Changing a nanobody against an anti-sigma factor antagonist

The target, an anti-sigma factor antagonist from Campylobacterota: MSISTTDLKKSKKITLLVQKFDVSNMQEIKQKINKEIKSKNSDIVIDLSFVSFLDSSGLSVLIATFKQLNAKKKKLQLCGLQEQPLELLKITQLHKIFTVINDCNSVQ

The starting nanobody, which is the first reference: QVQLVESGGGLVQPRGSLRLSCAASGFTSSPLAMSWYRQAPGKEREMVSTIIDEGDFTNYSDSVKGRFTISRDNAKNTVYLHMNSLKPEDTAVYYCNALQGSLRPWGQGTQVTVSS

Predicted structure:
């Protein structure tokens, strides 16, 4: 199982249950995220607490999710970023675009 | 092999304009992100601008906002930096960088000199 979902008061939290988010699993995760977005019109939080490695393929899924939610006037938040995934966001300047929350337990 | 080749640098007068080009080759698909960095003598390399995807997201350092424009032609695998209203402070070697997978290849750089 590559994702787990939790309904919150204002949003749906999608937890990635992988240690590496890369080319090997990005298509599966993308399809599952798209299914969750279609099933509910809500803001989305992606919990990356288990993800220790992120490459450009995994990052492209996050970008695609952001664009899809923006088209529906919904927001994307990221939480639980570890050191390497956070550094990738900084290198690409996407930390200025994504809303990053340190504590996944503080999201609503 | 993956290569980034910058061109378009040179000597220009203040308030002048230049267009830098970065030609990418050897990629199996377009890189997710391409960036311009610059390094002036005695200073650290700094980000100038980044373009992501088909140009949906662009970012600029505060020092170049409103004067520089980044653009990308994915058919040519080329990224451009249009520099207007150039100042002596813009004098630097400008480097192109790309993100593909976990790799961040760099170009060799192109010198831009704005006369004082």
């Amino acid at each position: 199982m590559s994702i787990s979902t939790t309904d919150l008061k204002k949003s749906k939290k999608i937890t990635l249950l992988v240690q590496k988010f890369d080319v090997s699993n990005m298509q599966e995760i993308k399809q599952k995220i798209n299914k969750e977005i279609k099933s509910k019109n809500s803001d989305i939080v992606i919990d990356l607490s288990f993800v220790s490695f992120l490459d450009s393929s995994g990052l492209s899924v996050l970008i695609a999710t952001f664009k899809q939610l923006n088209a529906k006037k919904k927001k994307l938040q990221l939480c639980g970023l570890q050191e390497q995934p956070l550094e990738l966001l900084k290198i690409t300047q996407l930390h200025k675009i994504f809303t990053v929350i340190n504590d996944c337990n503080s999201v609503q | 092999q993956v290569q980034l080749v910058e061109s378009g640098g040179g000597l220009v007068q203040p308030r002048g304009s230049l267009r830098l080009s970065c030609a990418a080759s050897g990629f199996t698909s377009s890189p997710l992100a391409m960036s311009w960095y610059r390094q002036a003598p005695g200073k650290e390399r700094e980000m100038v601008s980044t373009i992501i995807d088909e140009g949906d997201f662009t970012n600029y350092s505060d020092s170049v906002k409103g004067r520089f424009t980044i653009s990308r032609d994915n058919a040519k695998n080329t990224v451009y930096l249009h520099m207007n209203s150039l100042k002596p402070e813009d004098t630097a070697v400008y480097y192109c960088n790309a993100l593909q997978g976990s790799l961040r290849p760099w170009g060799q750089g192109t010198q831009v000199t704005v006369s004082s």

The target site is largely helical and hydrophobic (L59, I63, F66, L88, I91, L94, I97), with polar residues including D55, S56, K67, T92 and Q93. The binder meets it with L32 in CDR1; T50, I52, D53, D56, F57 and N59 in CDR2; L99, G101 and R104 in CDR3; and framework M47. Numbering is sequential along each chain and follows no antibody scheme.

All structures and effects on binding are computed predictions, not measurements. Each design changes the reference, meaning the best binder so far, and is compared with it.

1. Do T50->Q, I52->Y, D53->W and N59->Y together gain affinity? No, predicted affinity falls sharply. In the reference, binder T50, I52 and N59 rest against target T92, L94 and Q93 respectively, while binder D53 forms a salt bridge with target K67. The new design has no reliable placement on the target. Three added aromatic side chains may crowd CDR2, but no single change can be blamed.

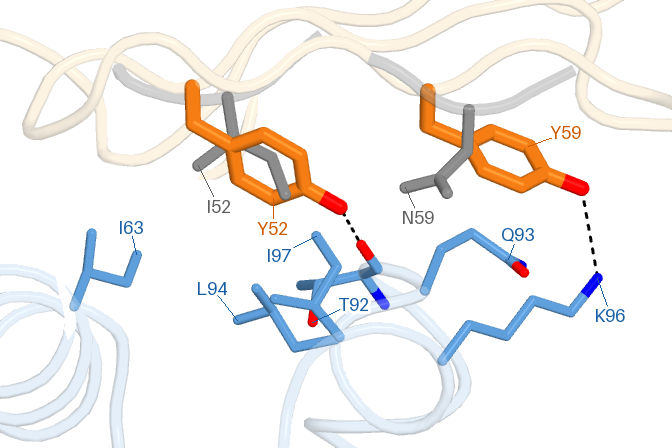
I52->Y and N59->Y near target T92, Q93, L94 and K96, with old side chains gray, new ones orange and target residues blue. In every panel, a dashed line is a polar contact in that particular model; the text goes by what most predictions agree on, which may be fewer bonds.

2. What is the expected outcome of G101->D? Probably diminished binding. Binder G101 hydrogen bonds through its backbone to target S56. Aspartate keeps a hydrogen bond to that serine but loses the backbone-to-backbone one, and it brings a negative charge close to target D55. Repulsion between the carboxylates plausibly unsettles this part of CDR3.

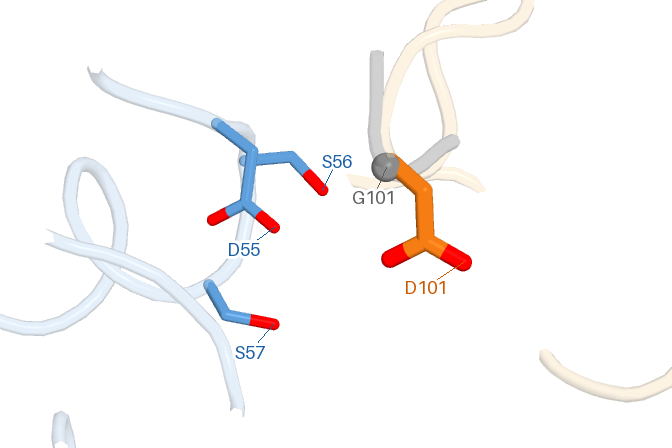
G101->D beside target D55, S56 and S57.

3. Should I expect F57->N to boost binding? No, expect a steep decline. The ring of binder F57 lies against target I63, F66, K67 and I97, and with asparagine there the binder cannot be placed with confidence. A small polar amide presumably cannot cover this mostly nonpolar patch. Because the change is made alone, the loss traces to this position.

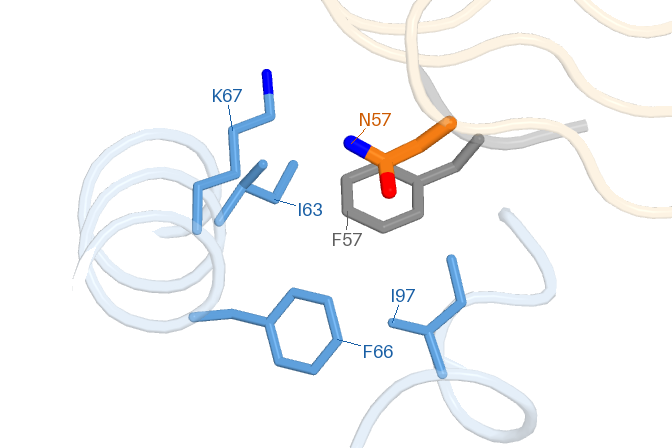
F57->N among target I63, F66, K67 and I97.

4. Should the design with L32->Q, L99->T, G101->T and R104->I be considered a downgrade? Yes, a large predicted downgrade. In the reference, binder L32 touches target S56, L59 and I63, and binder L99 touches target S56 and L88. Binder G101 bonds to target S56, and binder R104 leans on target I91. No dependable complex emerges after the changes, perhaps because both leucines give way to polar residues.

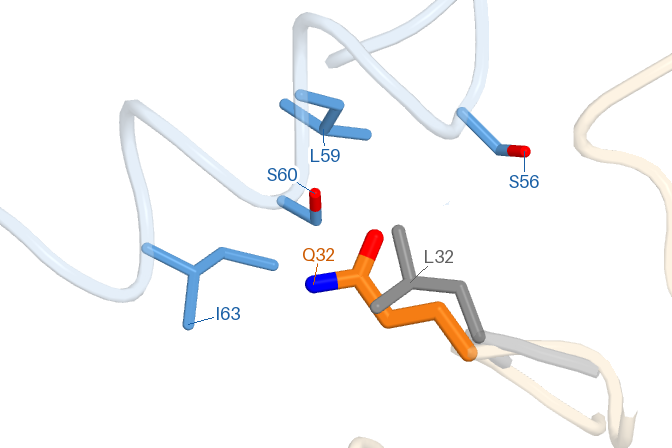
L32->Q, overlaid on the reference pose, with target S56, L59, S60 and I63.

5. Would a design with A33->N, D53->Q, G101->Q and S102->R outcompete the reference? No, it is predicted to lose badly. Binder A33 only grazes target T92, as binder S102 does target F53 and D55. The other two positions supply a salt bridge to target K67 and hydrogen bonds to target S56. Enlarging three small residues may cause crowding, though the new pose is too uncertain to show it.

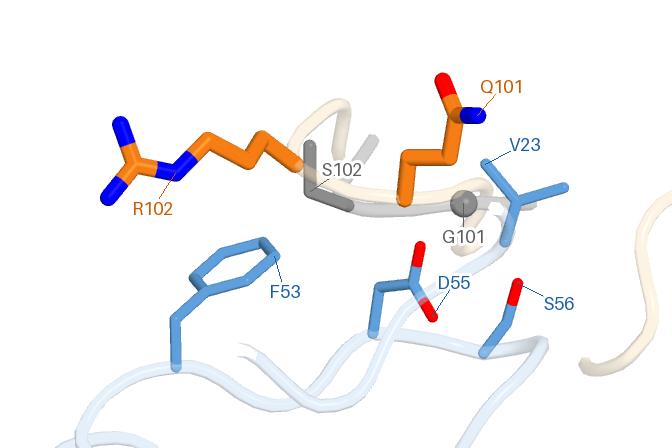
G101->Q and S102->R with target V23, F53, D55 and S56.

6. Is the design with L32->Y, I52->T, D53->W and N59->V going to bind worse? Yes, far worse in the prediction. The changes affect the leucine against target L59 and I63, along with CDR2 contacts to target L94, K67 and Q93. Bulky rings may fit poorly, and threonine offers less nonpolar surface than isoleucine. Without a trustworthy pose, these remain guesses.

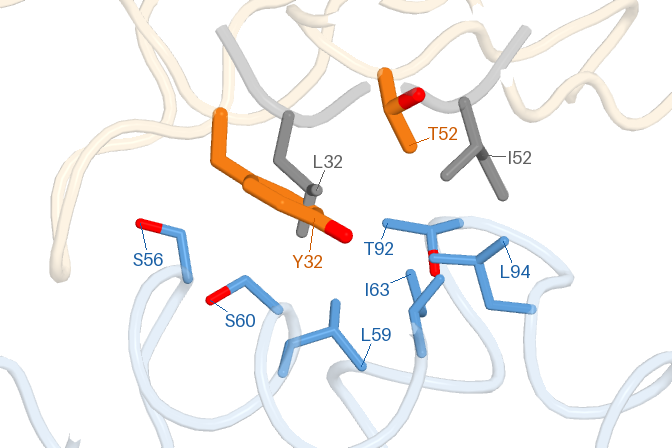
L32->Y and I52->T near target L59, I63, T92 and L94.

7. Is the combination of L32->R, I52->L, D53->V and S102->Y a gain in affinity? No, modelled affinity is greatly reduced. The design finds no settled position on the target. Arginine puts a charge where leucine meets target L59 and I63, which is a likely cost, and valine cannot pair with target K67. The changes near target L94 and F53 may also contribute.

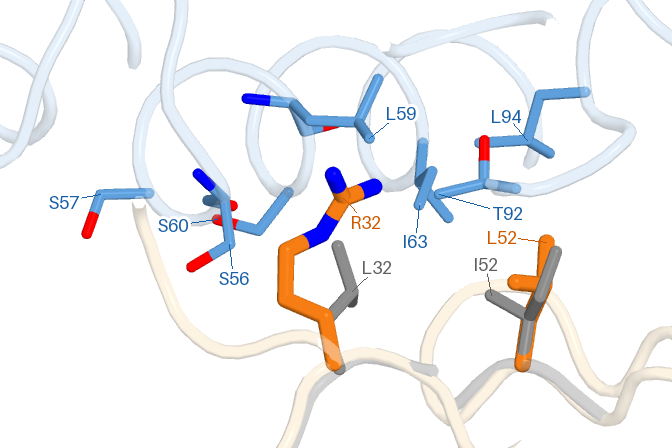
L32->R and I52->L, overlaid on the reference pose, with target S56, L59, I63 and L94.

8. What outcome is expected from I52->V, F57->N, G101->S and R104->G? Probably much weaker binding. The replaced residues contact target L94, the patch around target F66, target S56 and target I91, and the new contacts cannot be read reliably. F57->N is very damaging alone in design 3, so it could account for this result whatever the other changes do.

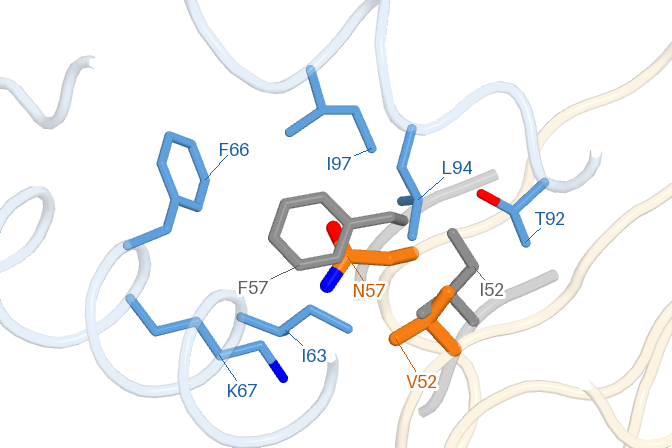
F57->N and I52->V with target I63, F66, L94 and I97.

9. Should I expect a boost from L32->H, A33->Y, F57->A and L99->V? No, expect a large decline. Alanine removes the ring lying on target F66 and I97, valine shortens the reach toward target L88, and histidine brings polarity to target L59 and I63. Tyrosine adds bulk near target T92. No convincing pose results, and lost hydrophobic packing is a reasonable inference.

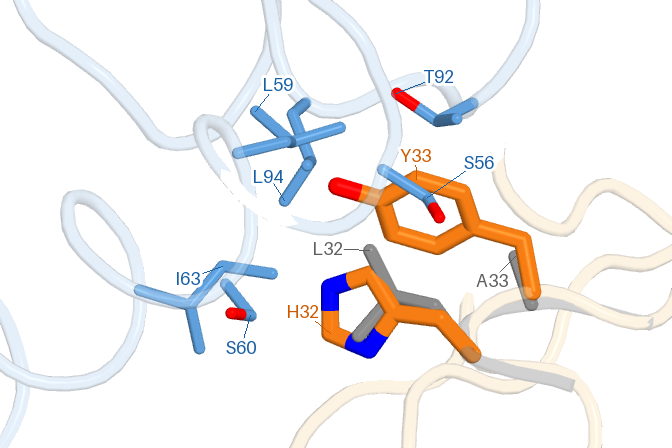
L32->H and A33->Y, overlaid on the reference pose, with target L59, I63 and T92.

10. Should D53->Q count as a downgrade from the reference? No, it is a predicted upgrade and becomes the new reference. Binder position 53 gives up its salt bridge with target K67, and glutamine instead lies against target I63. The longer side chain may simply reach this helix more comfortably. The same change appears in design 5, showing how a group can hide a useful member.

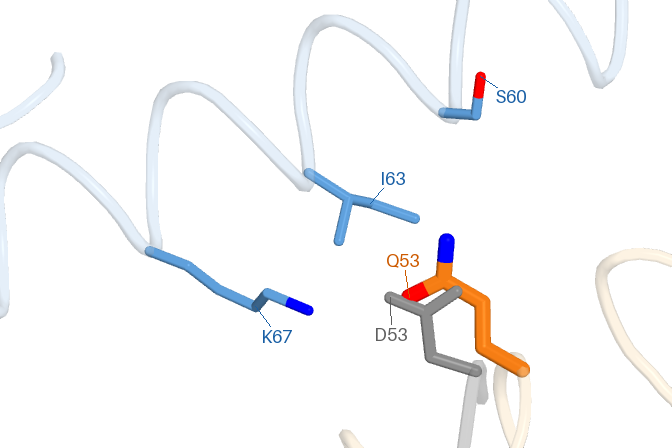
D53->Q beside target S60, I63 and K67.

11. Would a design with L32->S, A33->H, F57->K and G101->N outcompete this reference? No, it is expected to lose by a wide margin. Binder F57, now resting on target F66 and I97, becomes a positive residue near target K67, while serine withdraws nonpolar surface from target L59 and I63. Either could hurt, as could added bulk near target T92 and S56, but the bound arrangement is unresolved.

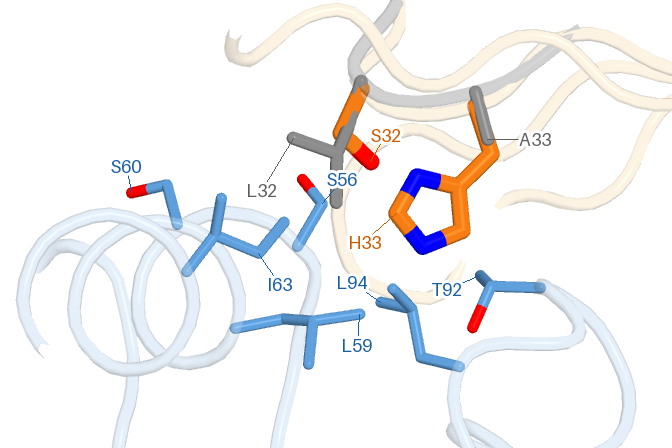
L32->S and A33->H, overlaid on the reference pose, with target S56, L59, I63 and T92.

12. Are A33->Q, I52->R, L99->D and R104->S going to make binding worse? Yes, computed binding is much worse. In the reference, binder A33 and I52 make only glancing contact around target T92, whereas binder L99 sits against target S56 and L88, and binder R104 against target I91. The design has no credible pose. New charges beside hydrophobic target residues may be too costly to bury.

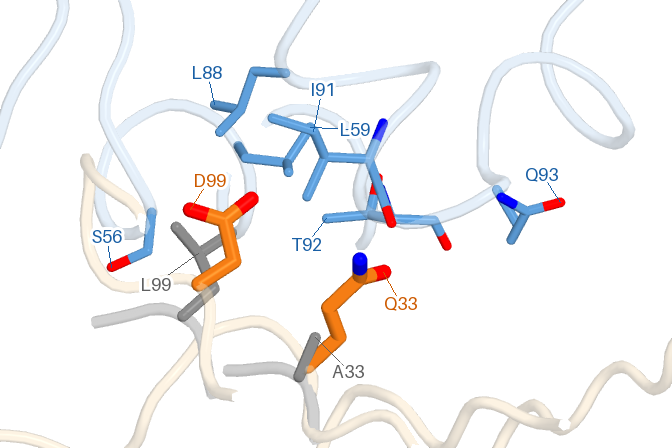
L99->D and A33->Q, overlaid on the reference pose, with target S56, L88 and T92.

13. Do S29->G, S30->D, Q53->E and R104->F bring a gain in affinity? Yes, predicted affinity improves, and all four pass into the reference. Where binder R104 contacts target I91, phenylalanine covers target L88, I91 and T92, a surface that suits a nonpolar ring. Binder E53 trades packing on target I63 for a salt bridge with target K67, combining glutamine's length with aspartate's charge. Binder A33 also settles against target T92, while binder positions 29 and 30 make no steady contact before or after. The ring and salt bridge are plausible contributors, but neither is tested alone.

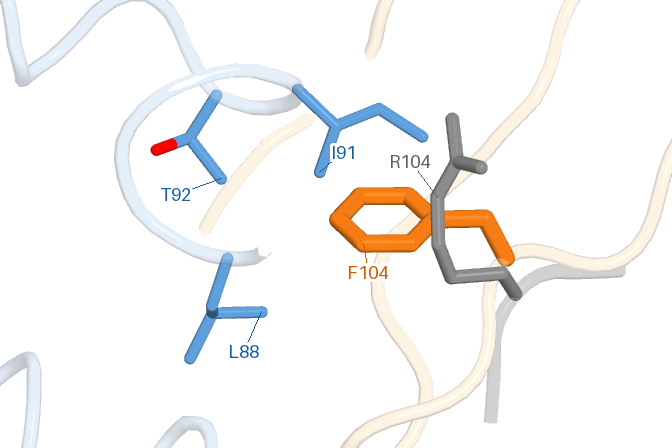
R104->F with target L88, I91 and T92.

14. What is the expected result of E53->N, F57->L, G101->W and F104->Y? Probably greatly diminished binding. Binder N53 loses the salt bridge and only brushes target K67. Binder L57 keeps target K67 and I97 but loses F66. Binder Y104 hydrogen bonds to target E87 and keeps I91, yet gives up L88 and T92. Binder W101 retains backbone bonding to target S56 and reaches V23, and binder L99 picks up target T92. The losses apparently outweigh these additions.

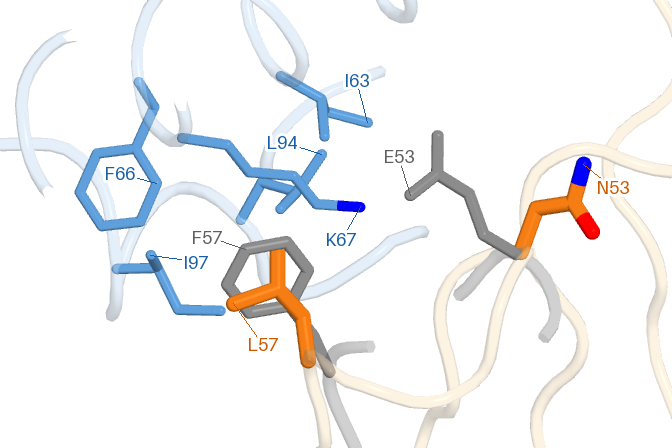
F57->L and E53->N near target I63, F66, K67 and I97.

15. Should I expect S102->I to strengthen binding? No, expect a decline. Binder S102 in CDR3 now rests on target F53, and isoleucine touches both target F53 and D55. The added contact does not explain the loss by itself. One possibility is that a nonpolar side chain shields target D55 from water without offering a hydrogen bond in return.

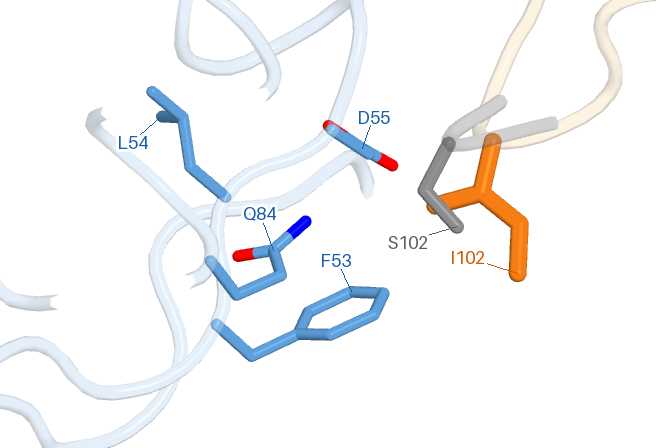
S102->I beside target F53, L54, D55 and Q84.

16. Would a design with T50->Q, E53->D, L99->Q and G101->Q outcompete the reference? No, it is predicted to fall far behind. Binder T50 only skims target T92 and Q93, but the other changes shorten the partner of target K67, make the residue on target L88 polar, and enlarge the one bonded to target S56. With the new pose uncertain, their effects cannot be separated.

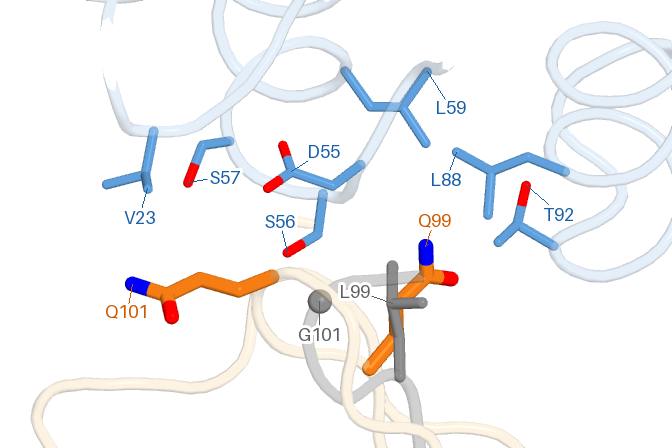
L99->Q and G101->Q with target D55, S56, L88 and T92.

Design 13 is the best overall and is predicted to bind far better than the start. It carries S29->G, S30->D, D53->E (by way of glutamine) and R104->F, and its interface is modelled with confidence.

Its sequence: QVQLVESGGGLVQPRGSLRLSCAASGFTGDPLAMSWYRQAPGKEREMVSTIIEEGDFTNYSDSVKGRFTISRDNAKNTVYLHMNSLKPEDTAVYYCNALQGSLFPWGQGTQVTVSS

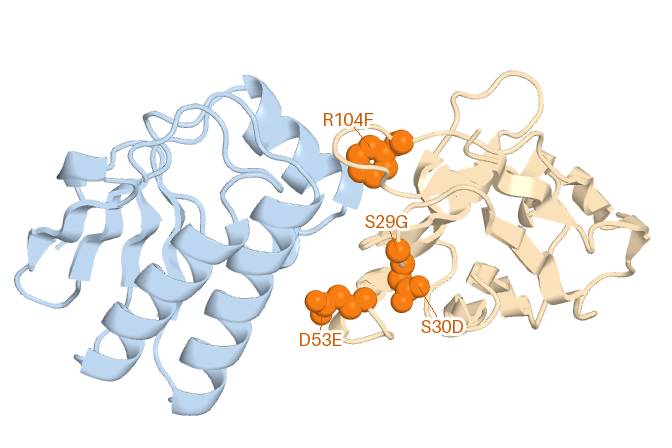
The whole final complex, with the target pale blue, the binder pale orange and side chains that differ from the start as orange spheres.

The predictions favor a binder that covers this target's helices with hydrophobic side chains. Binder F57 on target F66 and I97 has the most direct support. It is joined by binder L32 on target L59 and I63, binder I52 on target L94, binder L99 on target L88, and binder F104 on target L88, I91 and T92, although these positions are changed only in groups. A small binder A33 fits against target T92.

Around that core, they favor glutamate or glutamine over aspartate at binder position 53, with binder E53 and D56 both pairing with target K67. Binder M47 and N59 meet target Q93, and the asparagine also hydrogen bonds to target K96. In CDR3, they favor keeping the backbone bond from binder position 101 to target S56, with a small polar residue next to it at 102. They disfavor aspartate at 101 and isoleucine at 102, both near target D55, as well as losing the ring at binder position 57 and, less certainly, putting polar or charged residues in place of binder L32 and L99.